# Binder contacts across a stranded surface of a Spirochaetes cytoplasmic protein

## The target surface and the starting interface

The target was a cytoplasmic protein from Spirochaetes bacterium DG_61, possibly one domain of it. The binder, an 87-residue minibinder, covered a face built from strands. Trp5, Leu7, Trp43, Tyr57 and Val82 gave this face a broad nonpolar and aromatic character. Around them lay charged residues: Glu45 and Asp41 were acidic, while Arg59, Arg71 and Arg84 were basic.

Target sequence: MDFMWNLEKISVESYSGYKFHESPRAFTFGGKRYIVEEIIDRWYEGGLRSDAPIINYFRVLADDEREYLIRYDTYHDEWTMVIRRPRPGLKPD

Starting binder sequence: DEELSEEELEEATAELKEVGRQATELIDELLARGSASREEWERVRAILAEFTSRFDSLLERGDVDDEEMEMFLSTMRRRREFRKAFQ

The binder met this face with helix 2, helix 3 and the loop between them. In helix 2, Leu59 packed on the target's Trp5, Leu7 and Val82, and Asp56 reached Tyr57 and Arg71. In helix 3, Asp66 engaged Trp5 and Arg84, while Phe72 and Met76 lay against Trp43.

All structures and outcomes below were computed by a prediction model; none was confirmed by experiment. All mutations were in the binder. Each trial was compared with the template, the best design so far, and its mutations were kept only if it ranked higher.

## The loop and the start of helix 3

Trial 1 combined p.Asp65Tyr, p.Asp66Gln and p.Arg79Trp. In the template, Asp65 packed on the target's Met4, Asp66 hydrogen-bonded to Trp5 and formed a salt bridge with Arg84, and Arg79 packed on Trp43. The trial scored below the template, which was retained. Tyr65 touched Met4 and Arg87, Gln66 only packed on Trp5, and Trp79 found no lasting contact. Uncharged glutamine could not replace the salt bridge to Arg84, a likely part of the loss, although the three mutations were not separated.

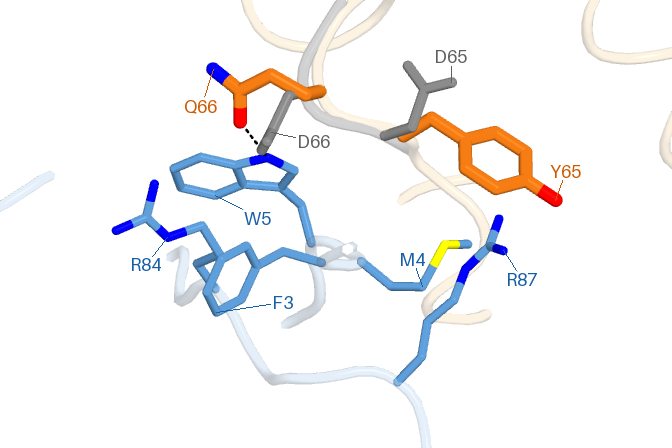
Close-up of p.Asp65Tyr and p.Asp66Gln with target residues Phe3, Met4, Trp5, Arg84 and Arg87; old side chains are gray, new ones orange and target residues blue. These views use one predicted model apiece and draw its polar contacts as dashes; a bond that most other predictions lack is treated as absent in the text.

## Helix 2 beside Leu7, Tyr57 and Arg71

Trial 2 introduced p.Arg45Tyr, p.Glu60Ala and p.Gly62Val. Arg45 had no steady contact, Glu60 packed on the target's Leu7 and paired with Arg71, and Gly62 lightly met Met4, Trp5 and Asn6. Predicted affinity decreased sharply, and the template stood. Ala60 kept only a light touch on Leu7, Val62 grazed Trp5, and Tyr45 remained without contact. Binder Leu59 also lost its packing on Trp5 and Val82. That wider disturbance may have contributed, but the responsible mutation could not be identified.

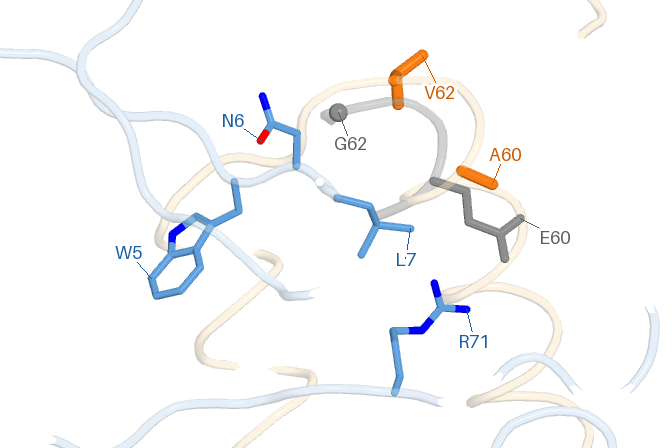
Close-up of p.Glu60Ala and p.Gly62Val with target residues Trp5, Asn6, Leu7 and Arg71.

Trial 3 made p.Asp56Val, p.Glu60Ile and p.Arg80Tyr. Asp56 hydrogen-bonded to and packed on the target's Tyr57 and bridged to Arg71, which Glu60 also paired with. The side chain of Arg80 hydrogen-bonded to the backbone of Ile40, with the like-charged Arg59 nearby. The modelled interaction became far weaker, so nothing was carried forward. Val56 and Ile60 made only marginal contacts, while Tyr80 packed on Asp41. The two nonpolar replacements left Arg71 without either acidic partner, a plausible cause of the drop.

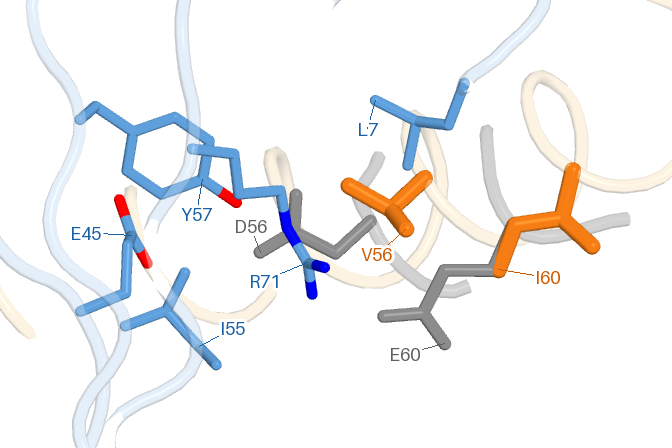
Close-up of p.Asp56Val and p.Glu60Ile with target residues Leu7, Glu45, Ile55, Tyr57 and Arg71.

## Helix 2 beside Trp43 and Glu45

Trial 4 brought together p.Thr52Val, p.Glu60Val and p.Thr75Val. Thr52 packed on the target's Glu45, Glu60 made the contacts with Leu7 and Arg71 already described, and Thr75 touched nothing steadily. This set ranked higher and became the new template. Val52 packed on Trp43 as well as Glu45, and binder Ser53 gained a hydrogen bond to Glu45. Val60 only skimmed Leu7 and Arg71, and Val75 stayed out of contact. Nonpolar valine probably suited the aromatic Trp43, but no variant isolated its effect.

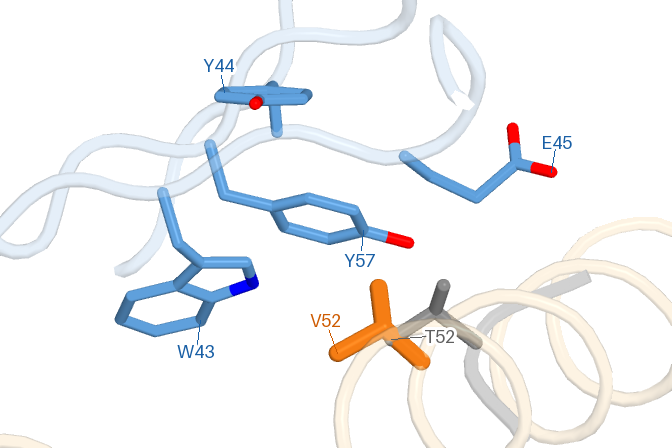
Close-up of p.Thr52Val with target residues Trp43, Tyr44, Glu45 and Tyr57.

Trial 5 tested p.Val52Gln, p.Glu68Lys and p.Glu81Ala. Val52 packed on the target's Trp43 and Glu45; Glu68 and Glu81 had no steady contacts. The result was level with the template, which was left unchanged. The Gln52 side chain hydrogen-bonded to the backbones of Glu45 and Ile55 and packed on Glu45 and Tyr57, but contact with Trp43 disappeared. Ser53 also released Glu45. The polar contacts gained by glutamine may have offset these losses.

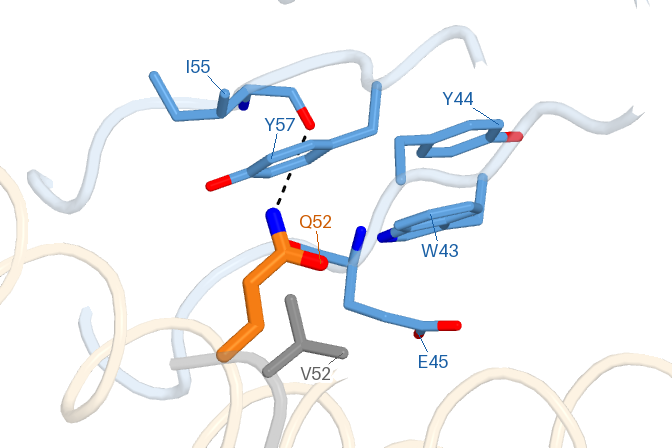
Close-up of p.Val52Gln with target residues Trp43, Tyr44, Glu45, Ile55 and Tyr57.

## The loop beside Met4 and the Arg59 side of helix 3

Trial 6 consisted of p.Asp63Gly, p.Glu68Ile and p.Arg77Asp. Asp63 lightly met the target's Trp5, while Glu68 and Arg77 had no steady contacts. Predicted affinity increased, and all three mutations entered the template. Asp77 formed a salt bridge with Arg59, Gly63 brushed Met4, and Ile68 still touched nothing steadily. Asp65 also packed on Met4 again. The new pairing of opposite charges at Arg59 was a likely contributor, though the shares of the three mutations remained unknown.

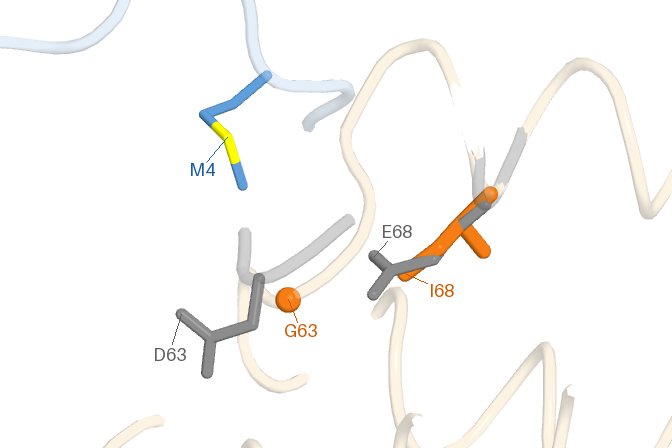
Close-up of p.Asp63Gly and p.Glu68Ile with target residue Met4.

Trial 7 carried p.Glu2Pro, p.Glu40Asp and p.Asp65Ser. Glu2 and Glu40 were out of contact, and Asp65 packed on the target's Met4. The set scored no differently from the template, which was kept. Ser65 made slight contacts with Phe3 and Trp5 instead of Met4. Binder Leu59 exchanged Trp5 for Asn6, and Met69 gained Val82. Contact between Asp65 and Met4 therefore appeared to carry little weight.

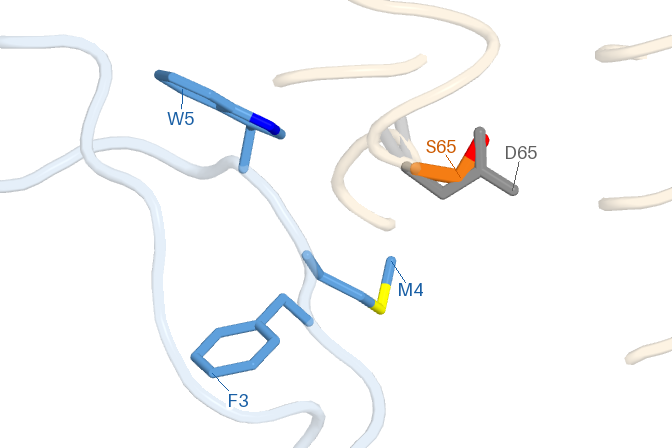
Close-up of p.Asp65Ser with target residues Phe3, Met4 and Trp5.

## The centre of helix 2 and the facing side of helix 3

Trial 8 altered three contact residues through p.Asp56Asn, p.Leu59Phe and p.Asp66Leu. Asp56 bonded to the target's Tyr57, bridged to Arg71 and packed near the like-charged Glu45. Leu59 packed on Trp5, Leu7 and Val82, and Asp66 engaged Trp5 and Arg84. The trial scored far below the template, which was not replaced. The model could not place the new residues reliably, so their contacts were unknown. Asparagine and leucine lack the negative charge needed to pair with Arg71 and Arg84, which may explain part of the fall.

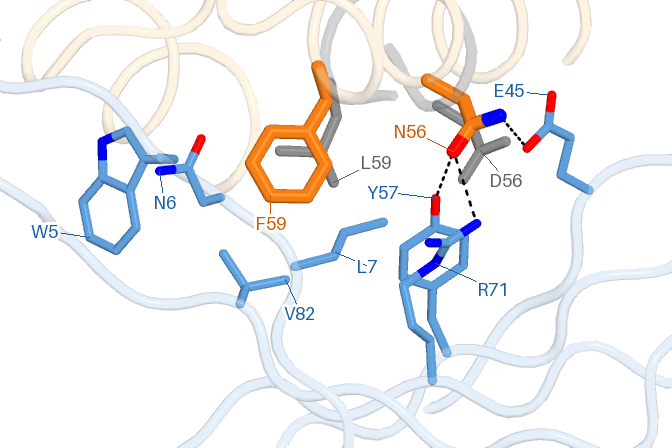
Close-up of p.Asp56Asn and p.Leu59Phe with target residues Trp5, Asn6, Leu7, Glu45, Tyr57, Arg71 and Val82.

Trial 9 placed p.Leu59Ile alongside p.Asp1Ser and p.Ser57Thr. Leu59 had the nonpolar contacts listed above, while Asp1 and Ser57 had none. The modelled interaction was essentially unchanged in strength, and the template remained. Ile59 still packed on the target's Trp5, Leu7 and Val82 and added Asn6; Ser1 and Thr57 stayed out of contact. Isoleucine's similar size and nonpolar character probably made the exchange easy to accommodate.

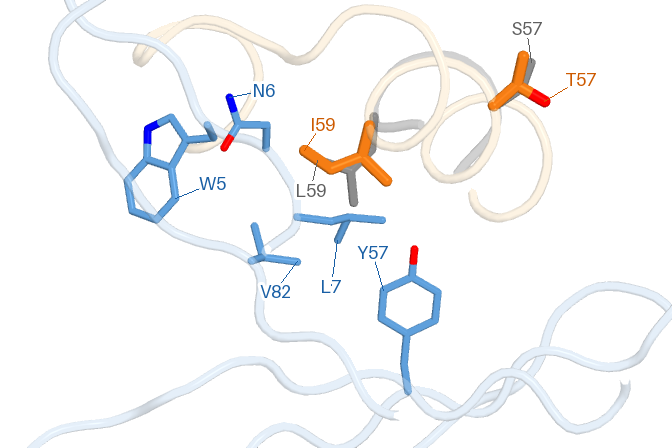
Close-up of p.Leu59Ile and p.Ser57Thr with target residues Trp5, Asn6, Leu7, Tyr57 and Val82.

Trial 10 joined p.Asp56His, p.Met69Ser and p.Phe72Met. Asp56 held the target's Tyr57 and Arg71, Met69 packed on Trp5, and Phe72 packed on Trp43. Predicted affinity decreased by a large margin, and the template was unaltered. His56 kept a hydrogen bond to Tyr57 and packed on Glu45 and Ile55, but its bridge to Arg71 was gone. Ser69 and Met72 kept their predecessors' partners. Loss of the negative charge facing Arg71 was a likely contributor.

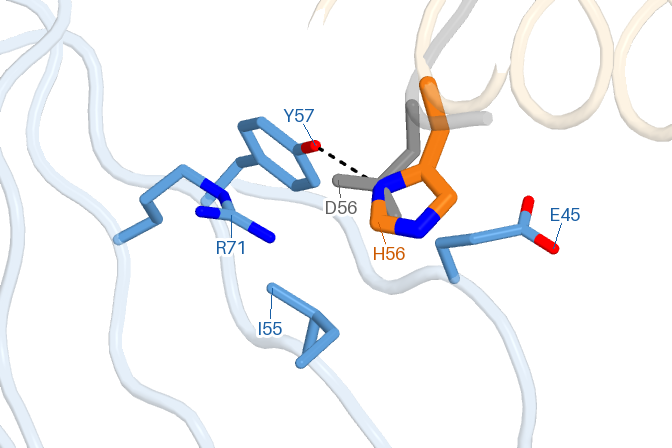
Close-up of p.Asp56His with target residues Glu45, Ile55, Tyr57 and Arg71.

Trial 11 included p.Leu59Phe, p.Phe72Glu and p.Asp77Glu. Leu59 packed on the target's Trp5, Leu7 and Val82, Phe72 on Trp43, and Asp77 was bridged to Arg59. The design ranked much lower, and the template was preserved. Phe59 kept all its predecessor's contacts and added Asn6, Glu72 hydrogen-bonded to Trp43, and Glu77 had no steady partner. The lost bridge to Arg59 may have contributed, but the contacts did not fully explain so large a drop.

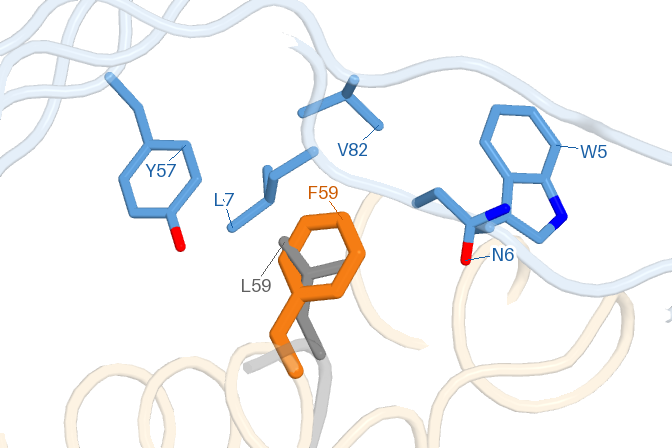
Close-up of p.Leu59Phe with target residues Trp5, Asn6, Leu7, Tyr57 and Val82.

Trial 12 used p.Leu59Val, p.Asp65Glu and p.Phe72Asn. Leu59 and Phe72 had the contacts just described, and Asp65 packed on the target's Met4. The score matched the template's closely, so no mutation was adopted. Val59 held Leu7 and Val82 and met Asn6, but released Trp5. Glu65 formed a salt bridge with Arg87, and Asn72 only grazed Trp43 and Leu69. The new charge pair may have balanced some of the lost packing.

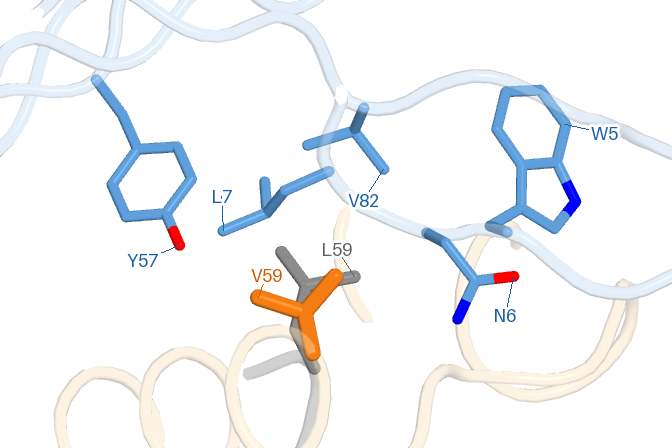
Close-up of p.Leu59Val with target residues Trp5, Asn6, Leu7, Tyr57 and Val82.

## The loop beside Met4 and Trp5

Trial 13 comprised p.Asp65Leu, p.Leu73Ile and p.Arg83Lys. Asp65 packed on the target's Met4, Leu73 lightly met Arg59, and Arg83 had no steady contact. The trial ranked alongside the template without displacing it. Leu65 still packed on Met4, Ile73 still skimmed Arg59, and Lys83 remained free. Both leucine and methionine are nonpolar, which fits the retained contact at position 65.

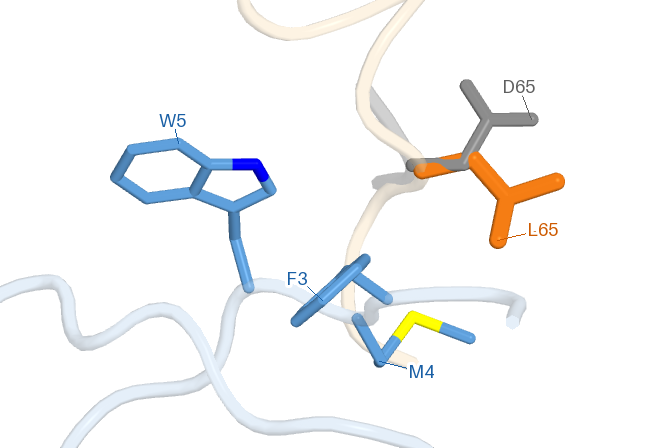
Close-up of p.Asp65Leu with target residues Phe3, Met4 and Trp5.

Trial 14 examined p.Val64Leu, p.Phe72Leu and p.Arg83His. Val64 packed on the target's Trp5 and joined it through a backbone-to-backbone hydrogen bond; Phe72 packed on Trp43, and Arg83 was free. Predicted affinity held steady, and the template continued. Leu64 preserved both interactions, Leu72 still packed on Trp43, and His83 made no steady contact. The nonpolar replacements probably suited these aromatic partners adequately.

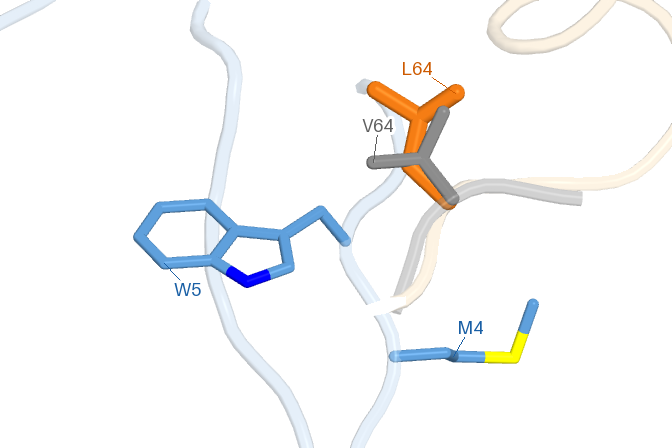
Close-up of p.Val64Leu with target residues Met4 and Trp5.

## Helix 3 beside Trp5, Arg84 and Asp41

Trial 15 paired p.Asp66Lys with p.Val60Ala and p.Arg79Leu. Asp66 bonded to the target's Trp5 and bridged to Arg84, and Val60 grazed Leu7 and Arg71. Arg79 bridged to Asp41, and its side chain hydrogen-bonded to the backbone of Arg42. The modelled interaction weakened greatly, and the template stayed in place. Lys66 packed on Trp5, Ala60 brushed Leu7, and Leu79 brushed Trp43. Lysine put a positive charge where Asp66 had faced Arg84, a likely source of unfavourable repulsion.

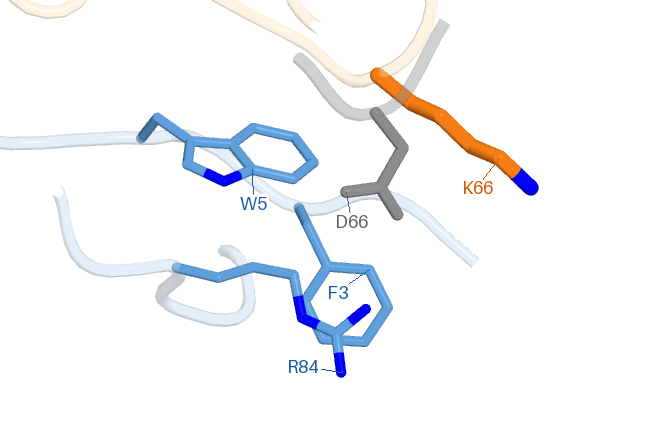
Close-up of p.Asp66Lys with target residues Phe3, Trp5 and Arg84.

Trial 16 changed the same helix with p.Asp66Tyr, p.Met69Leu and p.Arg79Leu. Asp66 and Arg79 held the polar contacts just described, and Met69 packed on the target's Trp5. This version scored far below the template, which was retained. Tyr66 and Leu69 packed on Trp5, and Leu79 packed on Trp43. Neither tyrosine nor leucine could restore the salt bridges to Arg84 and Asp41, which probably outweighed the packing that remained.

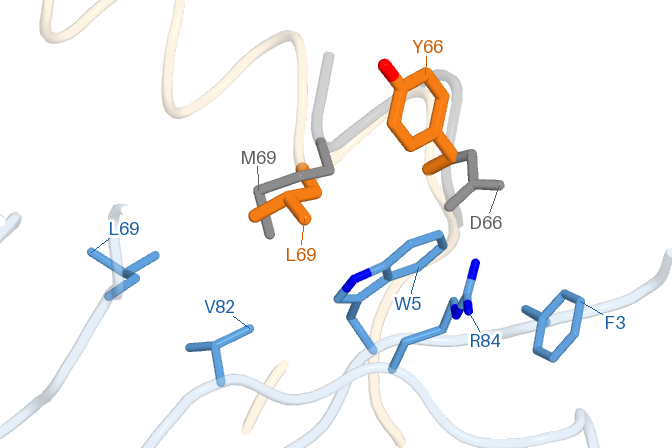
Close-up of p.Asp66Tyr and p.Met69Leu with target residues Phe3, Trp5, Leu69, Val82 and Arg84.

## Across both helices and the connecting loop

Trial 17 combined p.Asp56His, p.Val64Leu and p.Phe72Tyr. Asp56 engaged the target's Tyr57 and Arg71, Val64 met Trp5, and Phe72 packed on Trp43. Predicted affinity fell steeply, leaving the template as it was. His56 bonded to Tyr57 and packed on Glu45 and Ile55 without bridging to Arg71. Leu64 and Tyr72 kept the contacts of the residues they replaced. The missing charge pair at Arg71 was again the likeliest visible cause.

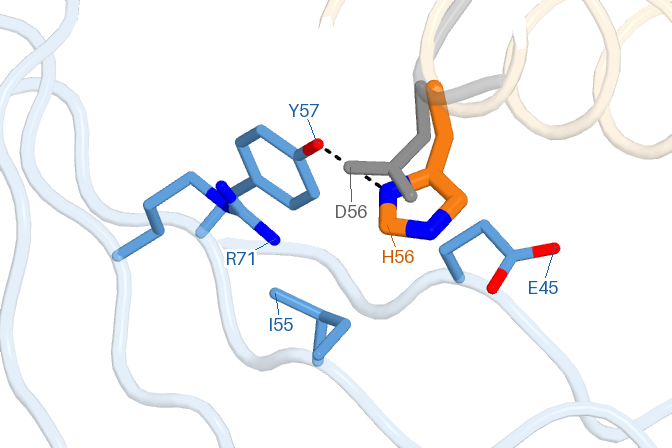
Close-up of p.Asp56His with target residues Glu45, Ile55, Tyr57 and Arg71.

Trial 18 tried p.Leu59Ala, p.Gly63Ala and p.Asp66Val. Leu59 packed on the target's Trp5, Leu7 and Val82, Gly63 lightly met Met4, and Asp66 engaged Trp5 and Arg84. The design ranked far lower, and the template was not updated. Ala59 packed only on Leu7, Ala63 still brushed Met4, and Val66 packed on Trp5 without its predecessor's polar contacts. The smaller alanine and the uncharged valine each gave up contacts, and either could have contributed.

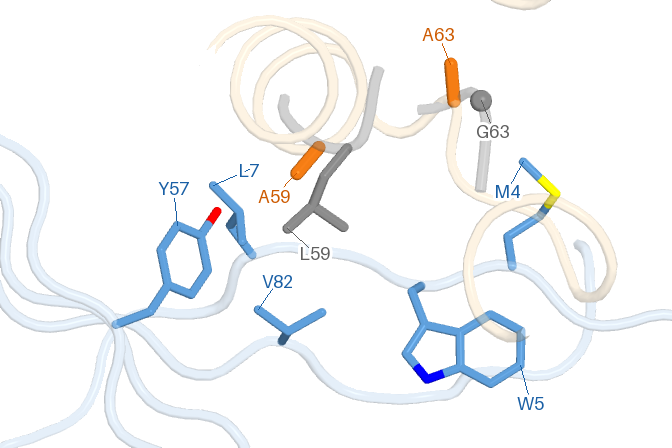
Close-up of p.Leu59Ala and p.Gly63Ala with target residues Met4, Trp5, Leu7, Tyr57 and Val82.

Trial 19 introduced p.Ser53Pro, p.Asp65His and p.Leu73Phe. Ser53 hydrogen-bonded to and packed on the target's Glu45, Asp65 packed on Met4, and Leu73 grazed Arg59. The outcome was about equal to the template, which was unchanged. Pro53 packed on Glu45 without the hydrogen bond, His65 stayed on Met4, and Phe73 packed on Arg59 and Leu69. The larger phenylalanine's added packing may have compensated for the lost bond.

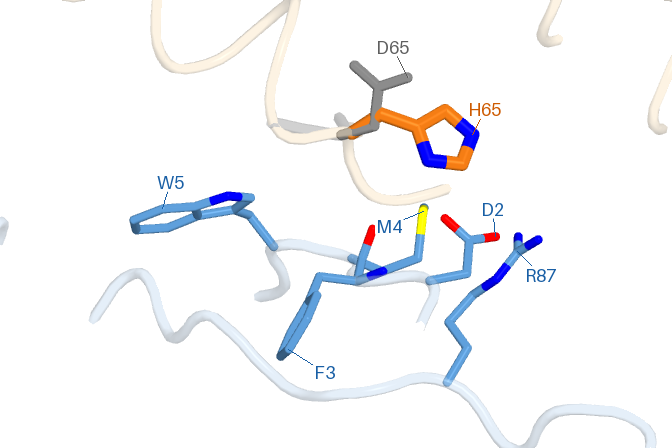
Close-up of p.Asp65His with target residues Asp2, Phe3, Met4, Trp5 and Arg87.

## The final design

The best-ranked design was the template established in trial 6. It differed from the start by p.Thr52Val, p.Glu60Val, p.Asp63Gly, p.Glu68Ile, p.Thr75Val and p.Arg77Asp, and was predicted to bind more strongly.

Final binder sequence: DEELSEEELEEATAELKEVGRQATELIDELLARGSASREEWERVRAILAEFVSRFDSLLVRGGVDDEIMEMFLSVMDRRREFRKAFQ

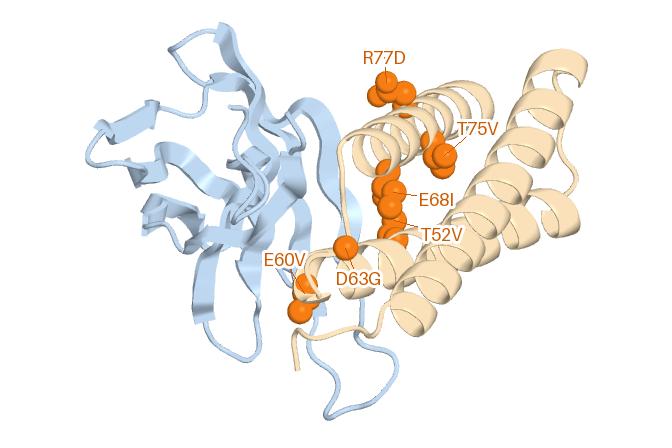
The whole final complex, with the target in pale blue, the binder in pale orange and the side chains that differ from the start as orange spheres.

## What the target surface favoured

The predictions favoured acidic side chains opposite the target's arginines. Aspartate at binder position 56 served Tyr57 and Arg71; every set replacing it with valine, asparagine or histidine fell far behind. Aspartate at 66 served Trp5 and Arg84, and every set that replaced it also lost ground. These mutations never came alone, so their individual costs stayed uncertain. Aspartate at 77 could pair with Arg59, whereas glutamate there did not.

Between these charges, the surface favoured a medium-sized nonpolar residue at 59, against Trp5, Leu7 and Val82. Leucine, isoleucine and valine performed alike; alanine and phenylalanine appeared only in sets that fell sharply. Position 52 accepted valine against Trp43 or glutamine bonded to the strand backbone. Valine or leucine at 64 suited Trp5.

Arginine at 79 was best kept for Asp41 and the backbone of Arg42, although its replacements always coincided with changes at 66. Position 72 accepted leucine or asparagine in place of phenylalanine. Position 65 was tolerant, with serine, glutamate, leucine and histidine all holding level. Glutamate at 60 was dispensable in the set that introduced valine there, with Asp56 still facing Arg71.

The main things to avoid were removing the acids at 56 and 66, placing a positive charge opposite Arg84, and assuming that retained packing would make up for lost charge pairs.